# Shaping a nanobody against a Bradyrhizobium DUF6894 protein

The target, a DUF6894 domain-containing protein from Bradyrhizobium (possibly just one domain): MPRYFFDLLEGDILAVDEEGLELSSLRAVQAGAAKSLADMARDAVHSFPPATGQHNMAIEVRDVCGPLMQVKFSFEVERLRA

The starting nanobody: DVQLVESGGGLVQAGGSLGLSCAASGTISRISAMGWYRQAPGKQREMVATSKGEGNTDYADSAKGRFTISRDNAKNTVYLQMNSLKPEDTAVYYCNYEAIRVLKPPKDYWGQGTQVTVSS

Structure prediction before any mutation:
Amino acid sequence: MPRYFFDLLEGDILAVDEEGLELSSLRAVQAGAAKSLADMARDAVHSFPPATGQHNMAIEVRDVCGPLMQVKFSFEVERLRA
Amino acid sequence: DVQLVESGGGLVQAGGSLGLSCAASGTISRISAMGWYRQAPGKQREMVATSKGEGNTDYADSAKGRFTISRDNAKNTVYLQMNSLKPEDTAVYYCNYEAIRVLKPPKDYWGQGTQVTVSS
């Protein structure tokens, strides 16, 4: 089975996946990355500052040929009233 | 690679106090738990205290009321304040960080350990 690497990008922090994981299809890769990011994002929103701004997280999937896809989460609070 | 570095161990008389700290030498992206474990000669490593964040702490029965775990999230540092120390607290103390990984079980990081010796 192909081996895929799931790097986590959160703000200025990059967590490199040096071990990787063997998965049988690109559907499993995308679904797994998206679910993982959604779970992490749900937990992370408790830590975001209450002020306006944008917070970004992403999982970059790599294979032996290099970067393959990115799954991104963006959280932004915009005040519409004073 | 990330290494955990414990400090604060040493020799102390029974009834005394000692504070341990542990800091990571690199960046760990998502830490779900921090904790302290200890291992006395001839015994298995045992949990002393764990913290999963705000108010979510757990202590071994032998540590309750005497030891306090705390963490500084800005520095990714965990502390163990040990009061009313007894000779039976003599052990190597290890810090543990649990980091969330994508599509894998959380990864445990362990320190090299710091010796705490309590004399009578």
């Amino acid at each position: 089975m192909p081996r895929y690497f799931f790097d986590l990008l959160e703000g200025d922090i990059l967590a490199v996946d040096e071990e990787g994981l063997e998965l049988s299809s690109l559907r499993a890769v995308q679904a797994g990355a998206a679910k993982s990011l959604a779970d992490m994002a749900r937990d992370a929103v408790h830590s975001f500052p209450p002020a306006t701004g944008q917070h970004n997280m992403a999982i970059e999937v790599r294979d032996v040929c290099g970067p393959l896809m990115q799954v991104k989460f963006s959280f932004e609070v915009e005040r519409l009233r004073a | 690679d990330v290494q955990l570095v414990e400090s604060g161990g040493g020799l102390v008389q029974a009834g005394g106090s000692l504070g341990l700290s542990c800091a990571a030498s690199g960046t760990i992206s998502r830490i779900s738990a921090m904790g302290w474990y200890r291992q006395a000669p001839g015994k298995q490593r045992e949990m002393v205290a764990t913290s999963k964040g705000e108010g979510n702490t757990d202590y071994a029965d032998s540590a309750k009321g005497r030891f306090t775990i705390s963490r500084d999230n800005a520095k990714n540092t965990v502390y163990l304040q040990m009061n009313s120390l007894k000779p039976e607290d003599t052990a190597v103390y290890y810090c543990n960080y649990e980091a969330i990984r994508v599509l894998k079980p959380p990864k445990d990081y362990w320190g090299q350990g710091t010796q705490v010796t309590v004399s009578s």

The site combines hydrophobic target residues on strands (F6, L8, I13, A15, I59) and a loop (L21) with a helical face running from G32 to S47. Target E10, E19 and D43 add negative charge. The nanobody approaches mainly through its CDR1 and CDR3 loops, and is numbered sequentially rather than by an antibody scheme.

All structures and outcomes here are computed predictions, untested in the lab. Each variant changes the nanobody and is compared with the best design so far, the incumbent.

1. T27L/S29L/R30M is predicted to bind far better and becomes the incumbent. In CDR1, L29 packs against target L8, I13 and A15, which serine only grazed, while L27 keeps the contact with I13. M30 trades a salt bridge to target E10 for a backbone hydrogen bond. Covering the hydrophobic strands plausibly drives the gain, though the changes are not separated.

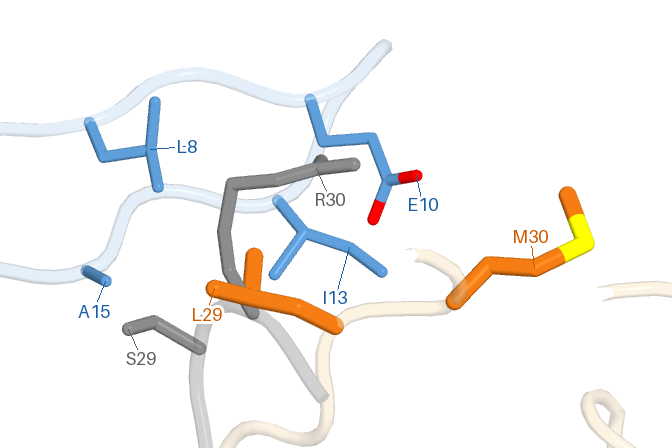
R30M and S29L near target L8, E10, I13 and A15, with the old binder laid onto the new pose; old side chains are gray, new ones orange and target residues blue. Dashes in these pictures mark polar contacts in a single prediction; the description keeps to bonds found in a majority of the models.

2. L29F/V102Y/K104N is expected to reduce affinity sharply and is dropped. In the incumbent, L29 lies on the strands, CDR3's V102 sits against target F6 and I59, and K104 pairs with target D17 and E19. The variant has no reliable pose, so crowding by the aromatic rings and loss of charge are only possible explanations.

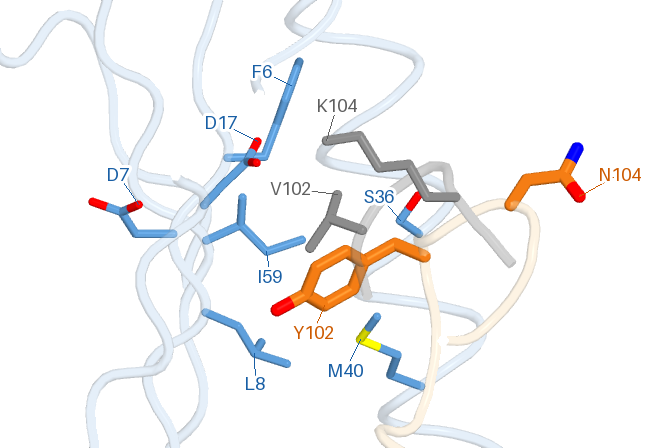
V102Y and K104N laid onto the earlier pose, near target F6, D17 and I59.

3. M30R is predicted to bind better and is carried forward. The restored arginine forms a salt bridge with target E10, hydrogen bonds to S47 and packs against A44 and F48. Its long, charged side chain seems to suit this spot better than methionine, even though binder L27 and L29 lose some packing.

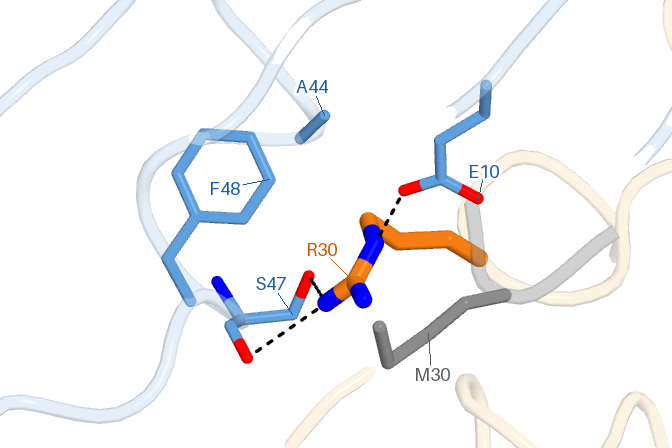
M30R with target E10, A44, S47 and F48.

4. L27I/E54S/K104S is predicted to be very damaging, so the incumbent stays. Binder positions 27 and 54 (in CDR2) only skim the target before and after. S104 loses lysine's salt bridge to target D17, and binder R30 loses contacts with the helix; either could contribute.

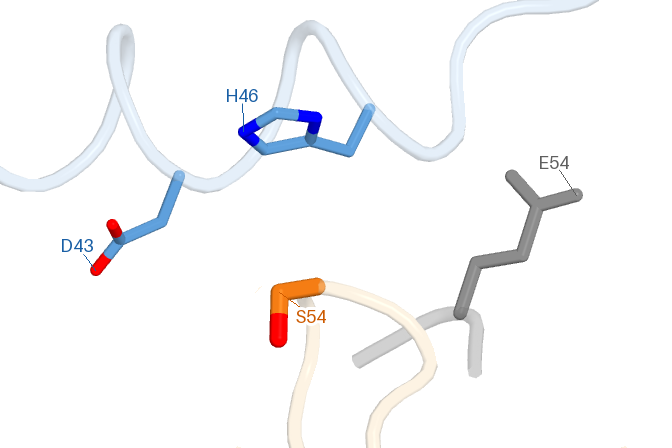
E54S near target D43 and H46, with the old binder laid onto the new pose.

5. L103A is expected to reduce affinity and is set aside. This CDR3 leucine nestles against target F6, L21 and G32, whereas alanine hardly reaches L21 and S36. Glycine leaves room on a helix surface, and filling it probably takes a larger hydrophobic side chain.

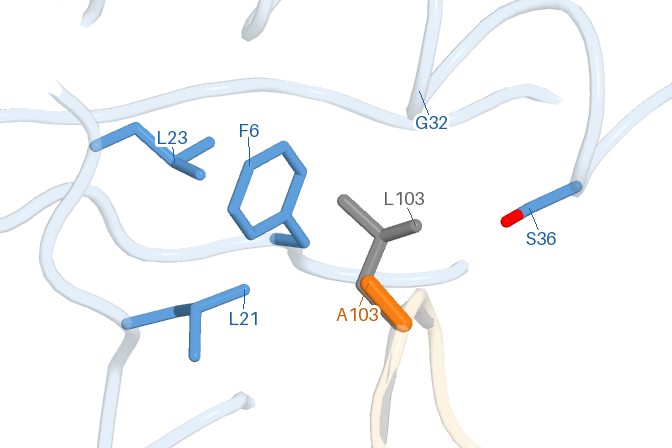
L103A with target F6, L21, G32 and S36.

6. I28F/I31V/V102I is predicted to bind far worse and is discarded. F28 gives up packing on target L8, L9 and E10, and V31 loses target M40, although I102 still reaches F6 and I59. The pose shifts and binder R30 sheds several contacts. All three positions remain hydrophobic, suggesting that shape matters too.

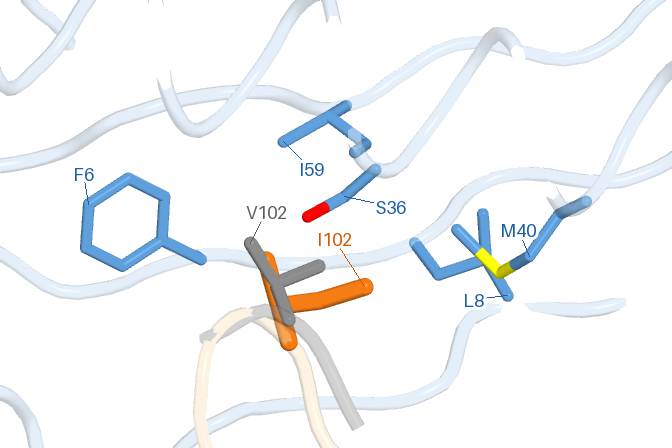
V102I with target F6, L8, M40 and I59.

7. N56D is predicted to be tolerated, with binding about unchanged, and is not adopted. Neither residue at this CDR2 position makes a lasting target contact, which probably explains why the added charge matters little.

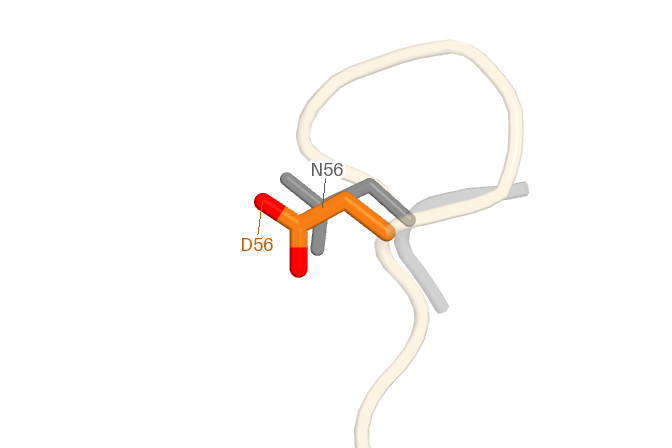
N56D, with no target residue close enough to draw.

8. L27T/I100K/L103I is expected to enhance affinity and gives the new incumbent. T27 packs against target A15, which leucine only brushed. K100 keeps the contact with target M40 and adds a salt bridge to D43, as suits a hydrocarbon chain with a charged tip. I103 retains leucine's packing partners and gains a backbone hydrogen bond to target S36. The pose also shifts, returning binder L29 to target L8 and A15, so no single change can claim the credit.

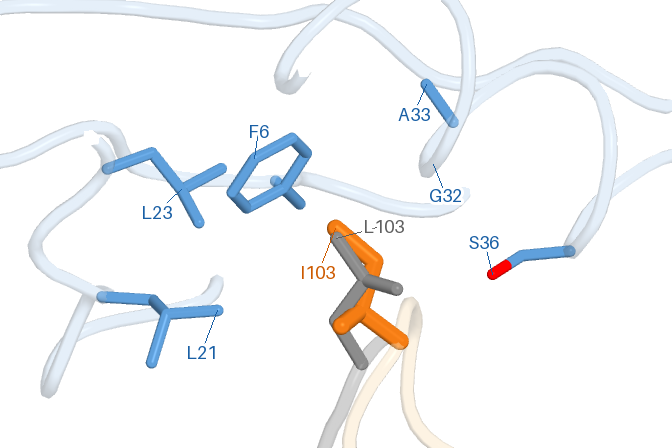
L103I with target F6, L21, G32 and S36.

9. T27S/I28L/I103L is predicted to bind much worse and is not kept. S27 swaps packing on target A15 for a hydrogen bond to the L14 backbone, L28 makes no stable contact, and L103 loses the bond to target S36. Binder R30 and I31 also lose their backbone bonds to target E10, so a poorer seating of CDR1 may be responsible.

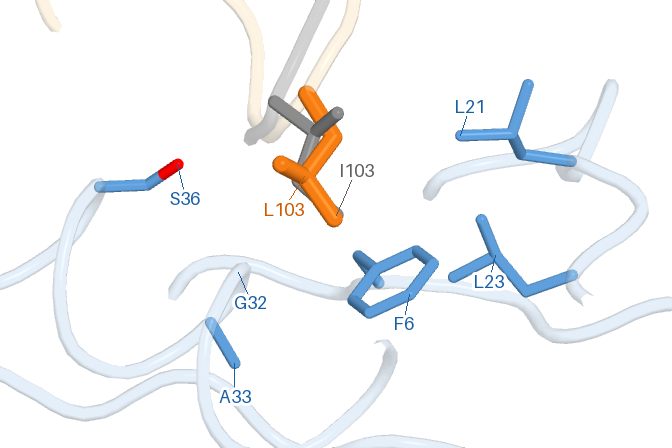
I103L with target F6, L21, G32 and S36.

10. R30M/V102I/I103L is expected to reduce affinity greatly, leaving the incumbent in place. M30 leaves target E10 and I13 for L8 and M40, and neighbouring I31 also lets go of E10. Both CDR3 positions keep their packing partners, though L103 lacks the bond to target S36. The lost E10 contacts are a plausible cause, in line with the earlier preference for arginine.

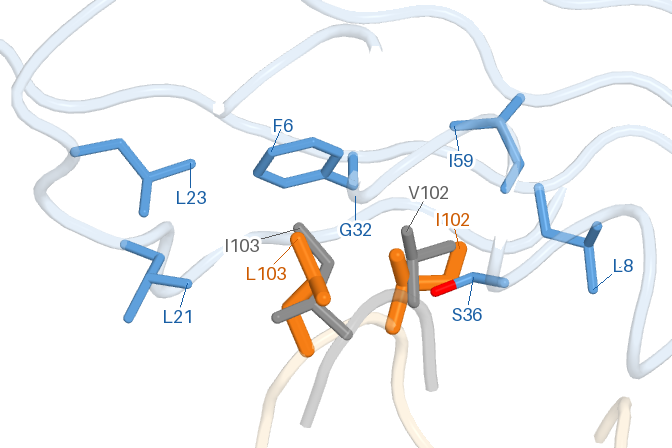
I103L and V102I with target F6, L21, S36 and I59.

11. G53L is predicted to be damaging and is dropped. This CDR2 position grazes target S47 as glycine and D43 as leucine, so its own contacts explain little. The effect may be indirect, since CDR1 contacts rearrange and binder R30 loses its backbone bond to target E10.

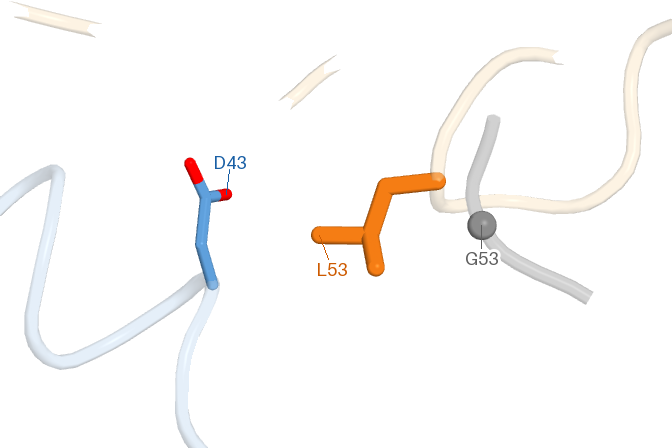
G53L near target D43, with the old binder laid onto the new pose.

12. E54N/K100I/I103L is predicted to bind about as well as the incumbent, which stays. N54 keeps a backbone bond to target S47 and packs against D43 instead of P49. I100 holds target M40 without the salt bridge, and L103 keeps its packing without the bond to target S36. Those two polar contacts appear dispensable, unless N54 compensates for them.

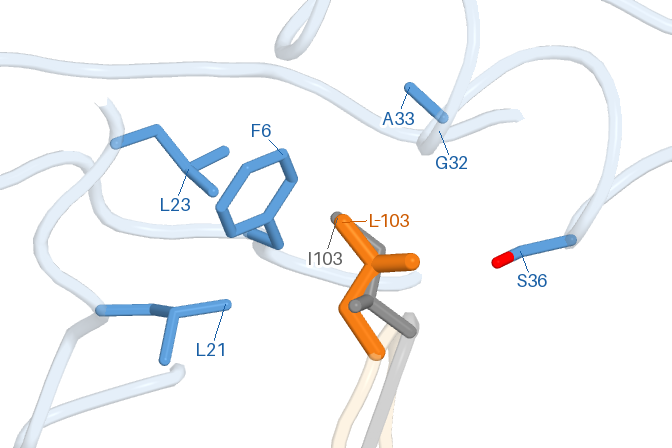
I103L beside target F6, L21, L23 and G32.

13. I31F/K100G/I103L is predicted to bind worse and is set aside. F31 keeps target M40 and A44 and reaches M57, but loses E10. G100 gives up the D43 salt bridge and most contact with target M40, while L103 packs much as isoleucine does. Since leucine serves well at 103 elsewhere, the other two changes are likelier causes.

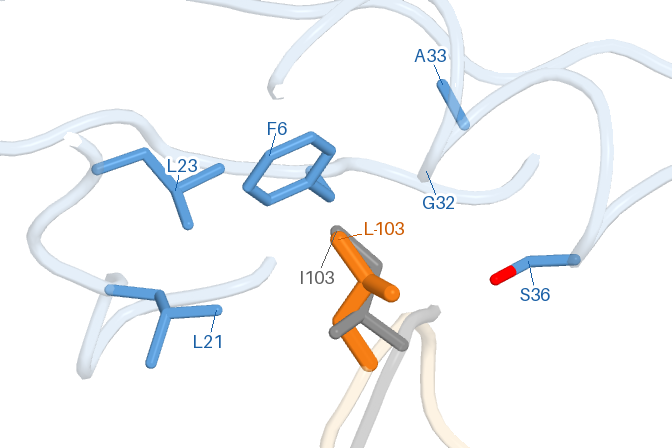
I103L among target F6, L21, G32 and A33.

14. I31R/G53R/V102N is predicted to be severely damaging and is discarded. No dependable pose emerges, so the new contacts are unknown. In the incumbent, I31 meets target M40 and A44, and V102 meets F6 and I59. Charged or polar side chains would probably be costly to bury there.

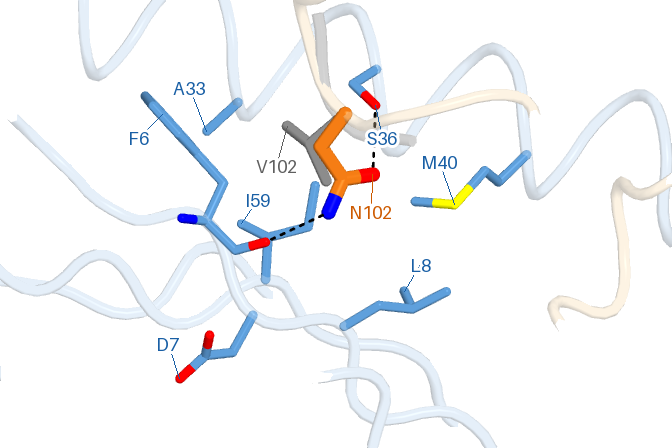
V102N with target F6, S36, M40 and I59.

15. G53R/E54D/I103H is expected to reduce affinity steeply, and the incumbent stands. R53 gains a salt bridge to target D43, but D54 loses S47 and P49. H103 keeps isoleucine's packing partners and bonds to the target A28 backbone instead of S36. The pose shifts and binder R30 loses its backbone bond to target E10; the new polar contacts apparently cannot offset the disruption.

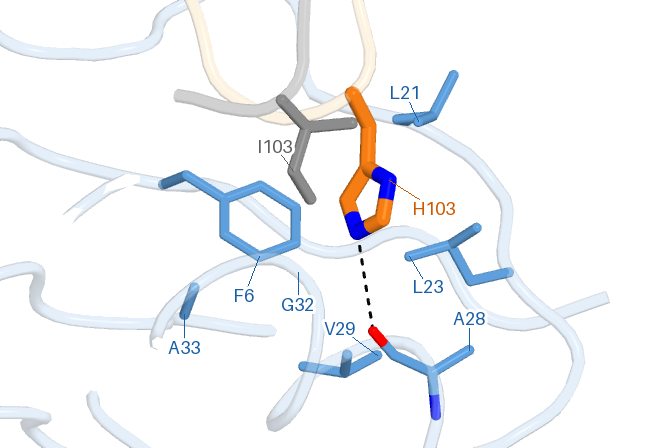
I103H with target F6, L21, A28 and G32.

16. L29I/V102E/I103V is predicted to bind far worse and is not adopted. The variant cannot be placed on the target with confidence. Glutamate would bring a charge to where valine meets target F6 and I59, a likely penalty, while the other changes could loosen packing on target L8, A15 and L21.

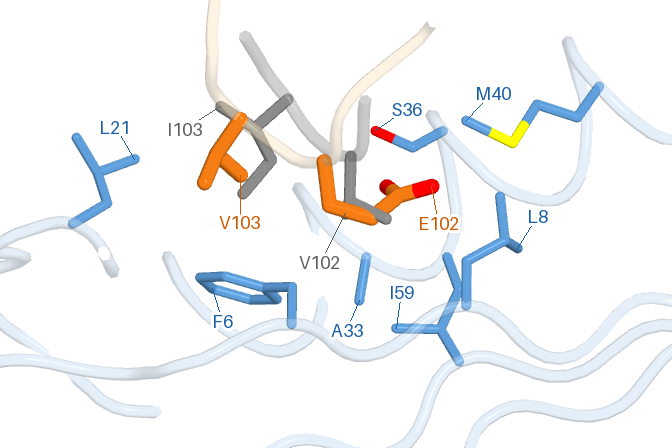
V102E and I103V laid onto the earlier pose, near target F6, L21, S36 and I59.

The best design is variant 8, which differs from the start by S29L/I100K/L103I and is predicted to bind far better, with a confidently modelled interface.

Its sequence: DVQLVESGGGLVQAGGSLGLSCAASGTILRISAMGWYRQAPGKQREMVATSKGEGNTDYADSAKGRFTISRDNAKNTVYLQMNSLKPEDTAVYYCNYEAKRVIKPPKDYWGQGTQVTVSS

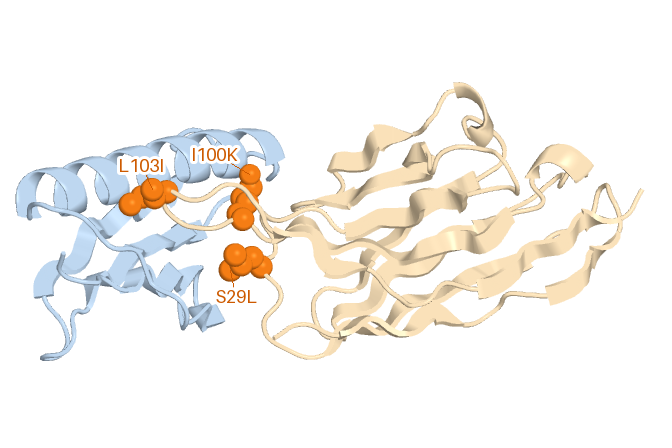
The final complex, with the target pale blue, the binder pale orange and side chains that differ from the start as orange spheres.

What does this target want? In the binder's CDR3, the predictions favor valine at 102 against target F6 and I59, and isoleucine or leucine at 103 against F6, L21 and G32. Position 100 suits a side chain that covers target M40, either lysine or isoleucine. Binder R101 and K104 supply positive charge beside target E19.

In CDR1, they favor leucine at 29 on target L8 and A15, arginine at 30, and isoleucine at 31 against M40 and A44, with the backbones of 30 and 31 bonded to target E10. CDR2 adds a backbone bond from position 54 to target S47.

The predictions argue against alanine at binder position 103, leucine at 53 and methionine in place of R30. Every variant that replaces I31, V102 or K104 is also expected to bind worse, though always alongside other changes. Keep charge away from the patch around target F6, and treat even conservative swaps with care where they might unseat CDR1.